Editing a minibinder against the bacterial UPF0235 protein KDB54_03025

The starting design was a helical minibinder of 83 residues, modelled with its third helix lying across the bacterial UPF0235 protein KDB54_03025.

Target sequence: MRVRLQPKASRNELKGWKEDPESGERILQARVTAPPVDGKANKALIALLAKEFKTPKSKIRIVQGETSRDKLVELAG

Starting binder sequence: SLLAGISDRNIRKVGRVYDWARRNRKSSSAAYRYARRYARGFSSEEKDRFYMGLFVVASLLKANPRASEREARAYLMRFVRAQ

In silico complex, binder last:
Amino acid sequence: MRVRLQPKASRNELKGWKEDPESGERILQARVTAPPVDGKANKALIALLAKEFKTPKSKIRIVQGETSRDKLVELAG
Amino acid sequence: SLLAGISDRNIRKVGRVYDWARRNRKSSSAAYRYARRYARGFSSEEKDRFYMGLFVVASLLKANPRASEREARAYLMRFVRAQ
């Protein structure tokens, strides 16, 4: 799943999907209050997704774009 | 939660996209792109639920690619019921 992460937002929330007009891919819009330093924003994203799916955080993996706002995220089976 | 209130019709369409991707050995990215044709005429809220459901079943394509369409819908229903 592609995710666009906005750090330093007013709240932690999933804002739905936007379509990439070039590729036609869906990009999940996510906002977190955490700053984009020392992996804090990434940890907040993982926590937000784990809460949404009612699944352990260990099941949520950022597999690409660990230092980018544009990420590839997987749910481990 | 974006899965709360997902319709039976959307669950069936998620299953159809899953089955297409499984049978044709397609990636999750290809599955998301293929799914556009099933989302025509959806409201933004329906699209959000549909694509969240696709994310759930996409994990089976990687973890257990032999899982049937029926098994994928049952797996999705576990997440829907947890809402």

On that helix, binder Y51, M52, F55, V56 and S59 covered a largely nonpolar surface formed by target M1, W17, F53 and L75, helped by binder F79 from helix 4. Around this patch, binder R36 and K62 formed salt bridges with target E19 and E74, respectively.

All structures and binding effects here were estimated by computation, and only experiments could confirm them. Each trial edited the best design so far, called the reference. Target residues are labelled as such, and all others belong to the binder.

Trial 1, L2M + K47Q + Y51D, gave a better predicted binder than the start. On helix 3, K47 had held a positive charge near target R26. Neutral Q47 rested against that arginine instead, while D51 and D48 formed salt bridges to it. M2, in the opening loop, kept the backbone hydrogen bond to target E52. Relief of charge repulsion may have helped, although no edit was tested alone. This variant became the reference.

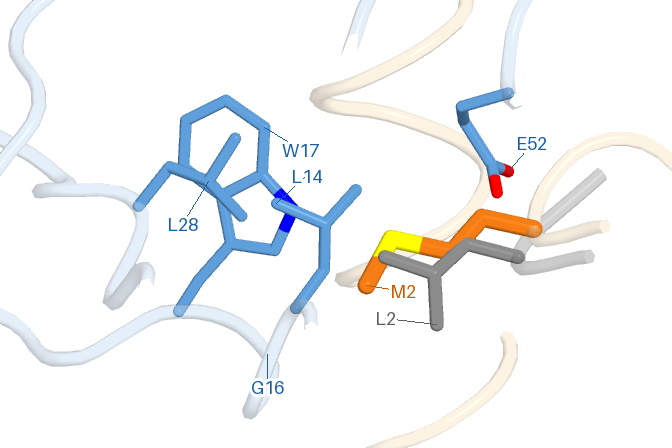
L2M is shown near target L14, W17, L28 and E52, with the old side chain gray, the new one orange and target residues blue. Only one of the repeated predictions is pictured each time, with dashes for its possible hydrogen bonds; the text follows the consensus of the predictions, so the two can differ.

Trial 2 introduced F55Y + F79P + Q83L, and the result was a far poorer predicted binder with no reliable placement on the target. Both phenylalanines had touched target F53 and L75. Tyrosine brought a hydroxyl to that greasy patch, and proline tends to disrupt helices, so either could have hurt. Any effect of the terminal leucine could not be separated out.

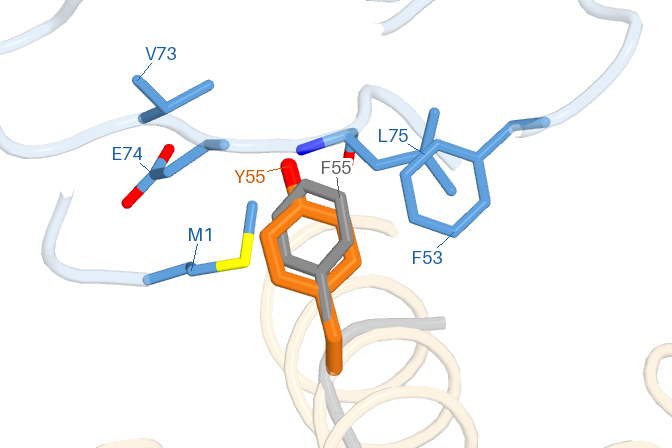
F55Y is overlaid on the reference pose beside target M1, F53, V73, E74 and L75.

With M2E + A82V + Q83M, trial 3 produced a much poorer predicted binder whose position was uncertain. These residues, near the binder's two ends, had hydrogen bonded through their backbones to target E52 or K54. A glutamate close to target E52 may have been repelled, and branched valine generally suits a helix less well than alanine.

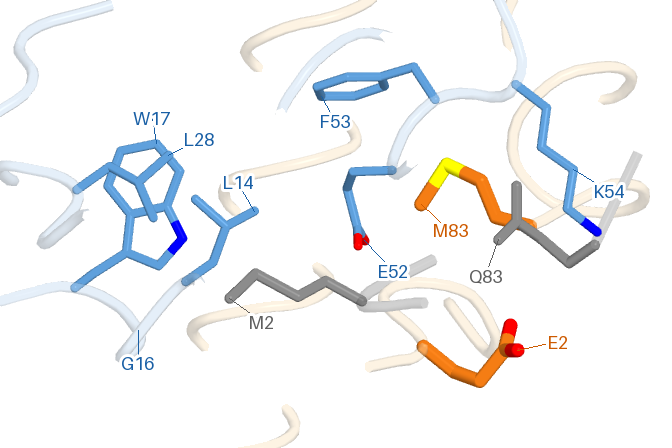
M2E and Q83M are laid onto the reference pose near target L14, L28, E52, F53 and K54.

Trial 4 paired S44Q + V57S and yielded a far poorer predicted binder, without a dependable bound arrangement. Neither of these helix 3 positions had made steady contact with the target, so the contacts did not explain the loss.

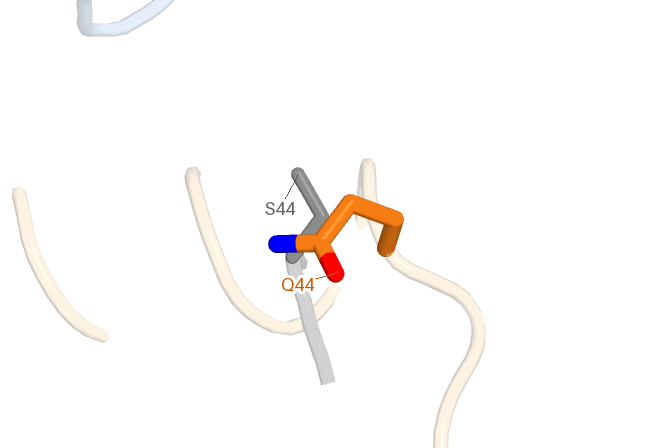
S44Q is shown with no target residue close enough to draw.

In trial 5, S44Q + D51Y made a better predicted binder. Q44 reached the backbone of target W17 with a hydrogen bond that serine had not made, and Y32 gained contact with the same tryptophan. The restored Y51 lay against target W17 and R26, while the salt bridges from positions 48 and 51 disappeared. A closer fit around the tryptophan plausibly outweighed those charge pairs. Both edits were carried forward.

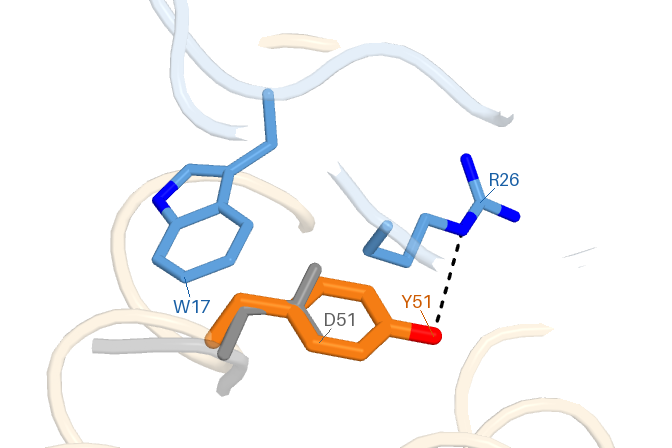
D51Y is shown beside target W17 and R26.

Trial 6, M52W + F55I, led to a poorer predicted binder. In the middle of helix 3, W52 kept methionine's partners and also reached target L14 and L49. However, I55 lost the contacts phenylalanine had made with target V73, E74 and L75, and the Q44 hydrogen bond vanished. Extra reach at one position apparently did not repay the losses elsewhere.

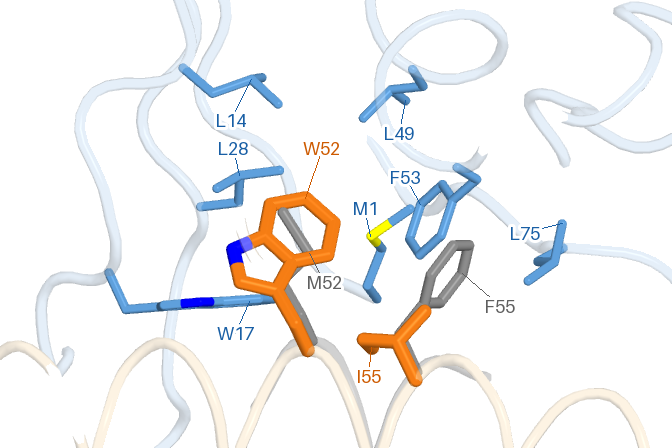
M52W and F55I appear among target M1, L14, W17, L49, F53 and L75.

V57S + A58L, in trial 7, gave a far better predicted binder. Neither helix 3 position touched the target steadily before or after. Elsewhere, M2 gained contact with target L28, F55 with target W17 and K62 with target E74, while Y32 left target M1 and F55 left target V73. The pair may have altered the binder's internal packing and so adjusted how its surface met the target. This design became the reference.

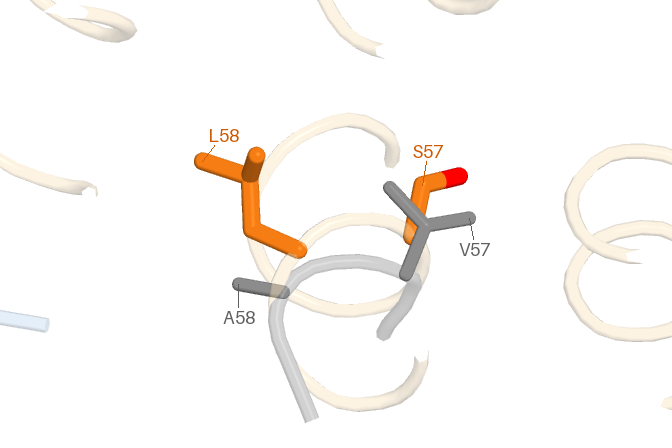
V57S and A58L are shown with no target residue near enough to include.

Trial 8 tested M52F + S59Y, a far poorer predicted binder that could not be placed with confidence. Flexible M52 had fitted among target W17, L28 and F53, and little S59 had sat against target L75. Two rigid rings may have overcrowded this face of the helix.

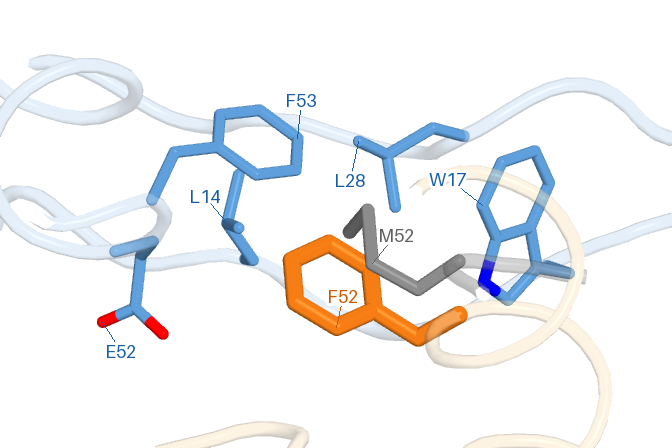
M52F is shown among target L14, W17, L28, E52 and F53.

Trial 9 combined Q47E + D48H and returned a much poorer predicted binder. E47 turned a hydrogen bond with target R26 into a salt bridge. H48 still bonded to target W17, but lacked aspartate's bond to that residue's backbone and its contact with target G16. M2 also lost target L14 and L28. The new charge pair seemingly could not offset the disturbed fit nearby.

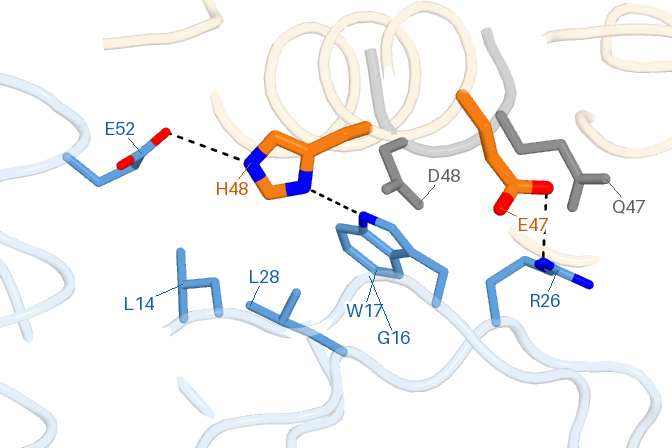
D48H and Q47E appear with target L14, G16, W17 and R26.

The edits of trial 10, Y51M + M52F, left a poorer predicted binder. Both new side chains kept the same packing partners, but methionine did not reproduce tyrosine's hydrogen bond to target R26. S29 also lost its bond to target E25, and Y32 its contact with target W17. Keeping the face hydrophobic was apparently not enough.

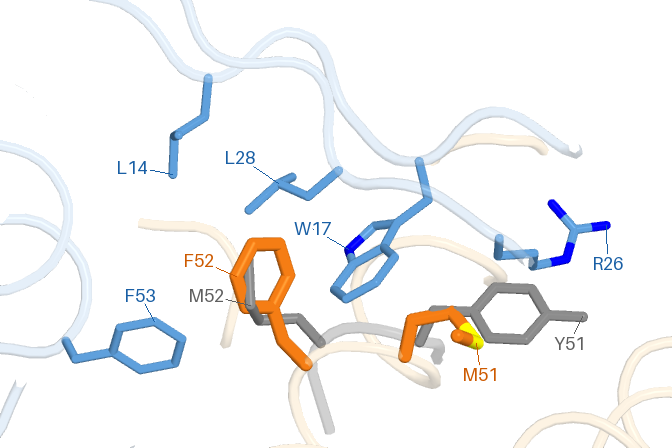
M52F and Y51M are shown against target W17, R26, L28 and F53.

Trial 11, S29D + F55I + F79M, resulted in a far poorer predicted binder with no trustworthy bound model. On helix 2, S29 had hydrogen bonded to target E25, which an aspartate could repel. The other edits removed both aromatic rings from target F53 and L75. Any of these changes could have contributed.

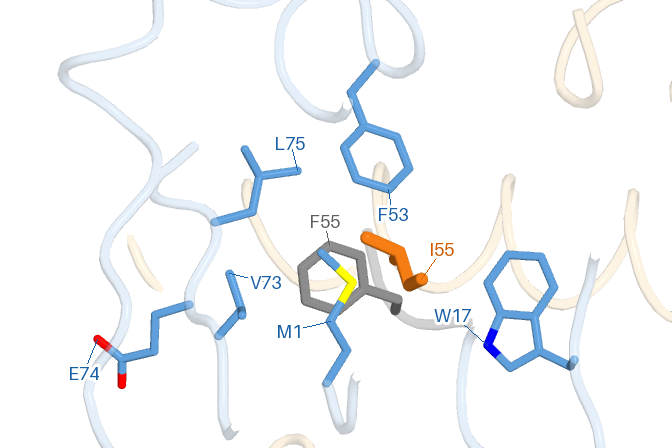
F55I appears beside target M1, W17, F53, E74 and L75.

In trial 12, D48F + Q83H produced a poorer predicted binder. F48 still touched target G16 and W17 and added target L14, but its ring could not replace the hydrogen bonding of a carboxylate. At the chain's end, H83 only grazed target K54, where Q83 had made a backbone hydrogen bond. These polar losses may have outweighed the added nonpolar contact.

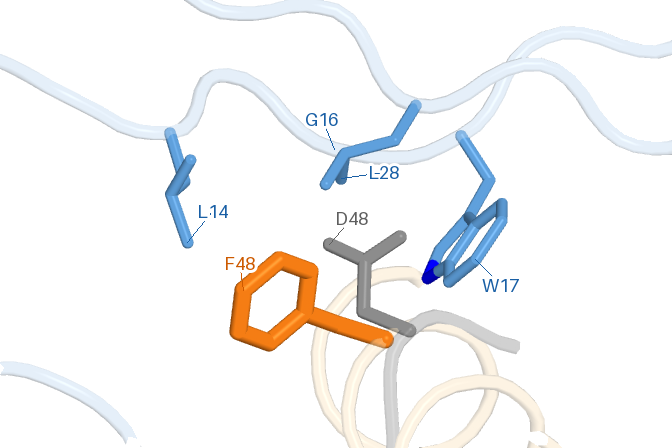
D48F is shown with target L14, G16, W17 and L28.

Trial 13 applied S1H + Y51I, giving a far poorer predicted binder whose placement was unresolved. S1 had only brushed target E52, whereas Y51 had leaned on target W17 and R26 and hydrogen bonded to the arginine. Losing the ring and hydroxyl seemed the likelier cause, though the pair was not separated.

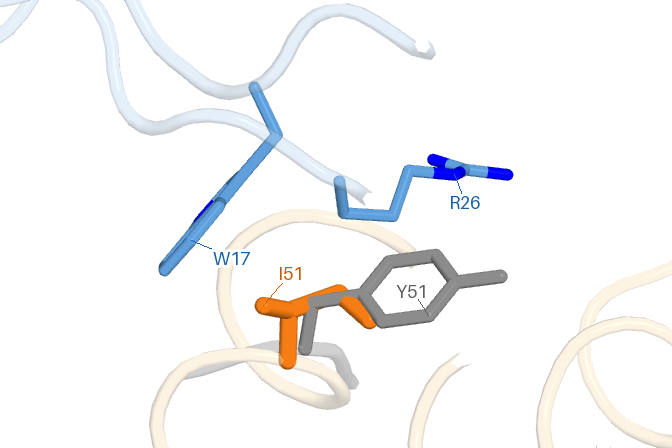
Y51I is shown next to target W17 and R26.

D48G + Q83T made the trial 14 design a much poorer predicted binder. G48 hardly reached target W17, and the hydrogen bonds to that residue's backbone from both positions 44 and 48 were gone. T83 lost the bond to target K54. Besides removing a side chain, glycine may have loosened helix 3.

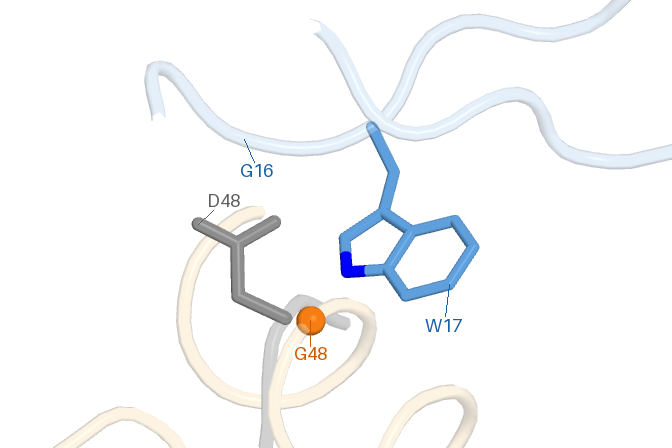
D48G appears beside target G16 and W17.

Trial 15 brought together I11F + R36S + Q47K and gave a poorer predicted binder. Serine gave up the salt bridge from helix 2 to target E19. K47 lost glutamine's hydrogen bond to target R26 and made no lasting contact, consistent with like charges avoiding each other. Position 11, in helix 1, stayed off the interface, and its contribution was unknown.

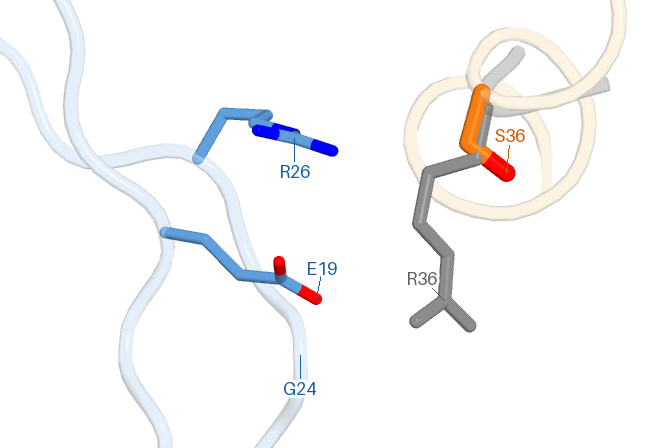
R36S is shown near target E19, G24 and R26.

With M2L + A72G, trial 16 yielded a poorer predicted binder. Leucine still met target L14 but lacked methionine's contact with target L28 and the backbone bond to target E52. Position 72 had no steady target contact in either form, although glycine could have destabilized helix 4.

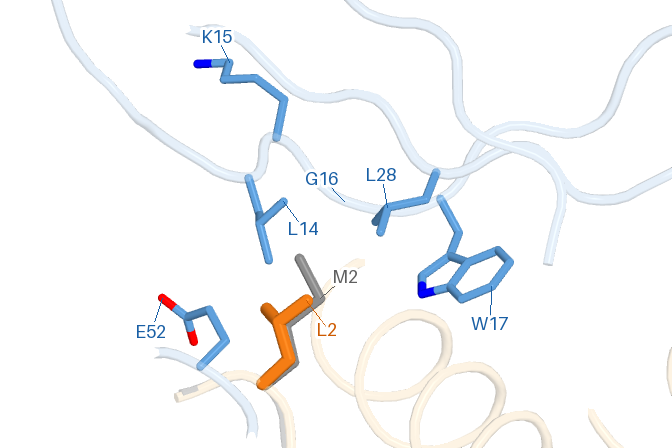
M2L appears among target L14, W17, L28 and E52.

Trial 17, Q47W + K62R + A63Q, was a far poorer predicted binder. R62 kept the salt bridge to target E74 and bonded to the backbone of target L75, while Q63 bonded to the backbones of target L75 and G77. Yet W47 lost the hydrogen bond to target R26, Y32 and F55 left target W17, and R33 parted from target E25. Gains at one end of helix 3 may have come at the expense of the overall fit.

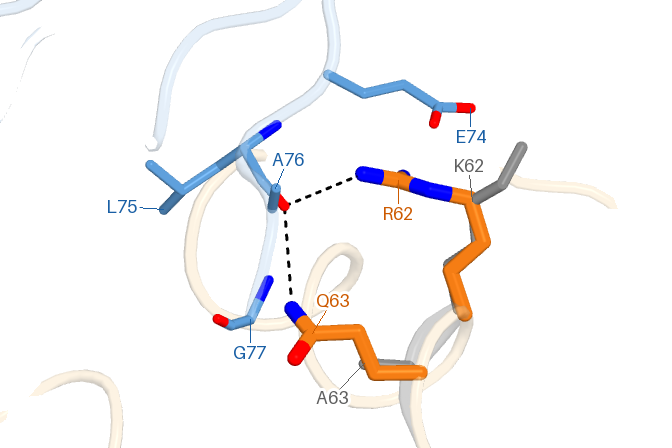
K62R and A63Q are shown along target E74, L75, A76 and G77.

In trial 18, F55S + K62Q + Q83S gave a much poorer predicted binder. S55 retained target M1 and W17 but no longer reached target F53, E74 or L75. Q62 replaced the salt bridge to target E74 with a hydrogen bond, and S83 scarcely met target K54. A gap in the nonpolar center, together with weaker edge contacts, probably accounted for the decline.

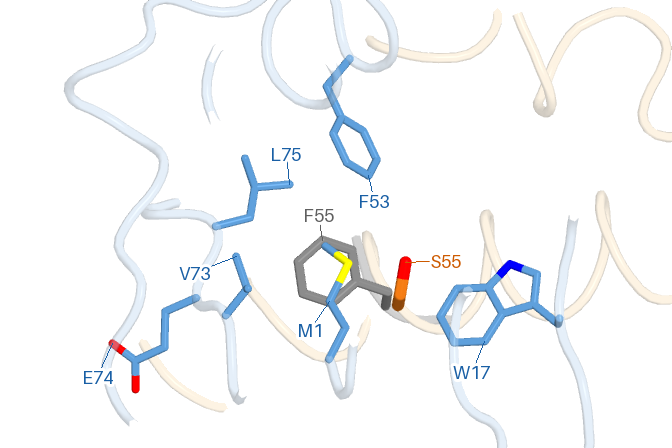
F55S is shown facing target M1, W17, F53, E74 and L75.

The best design overall came from trial 7 and carried L2M + S44Q + K47Q + V57S + A58L relative to the start. It was a far better predicted binder than the starting design, with a confidently modelled interface.

Final binder sequence: SMLAGISDRNIRKVGRVYDWARRNRKSSSAAYRYARRYARGFSQEEQDRFYMGLFVSLSLLKANPRASEREARAYLMRFVRAQ

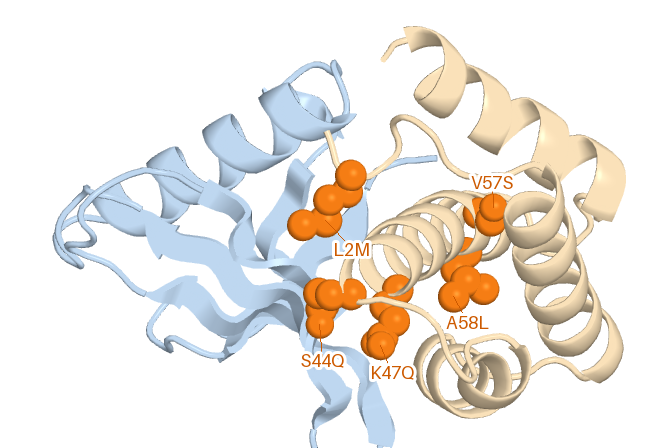
The final complex is shown with the target pale blue, the binder pale orange and side chains that differ from the start as orange spheres.

For this target, the predictions favored a helix presenting Y51, M52 and F55 to the surface around target W17, F53 and L75, supported by V56 and F79. The preferred set was a hydrogen bonding aromatic at 51, a flexible nonpolar chain at 52, a phenyl ring at 55 and small residues at 59 and 63, with M2 reaching target L14 and L28. Because edits came in groups, each preference remained an inference.

Around that center, the predictions favored Q44 and D48 bonding to the backbone of target W17, neutral Q47 beside target R26, and positive R33, R36 and K62 opposite target E25, E19 and E74. The backbones of A82 and Q83 held target K54. Away from the interface, S57 and L58 were favored as a pair, and context mattered: S44Q + V57S fared badly in one background, yet both belonged to the best design. The predictions disfavored combinations that stripped or crowded the central rings, put glycine or proline into helices, brought like charges together, or gained edge contacts while giving up the fit around target W17.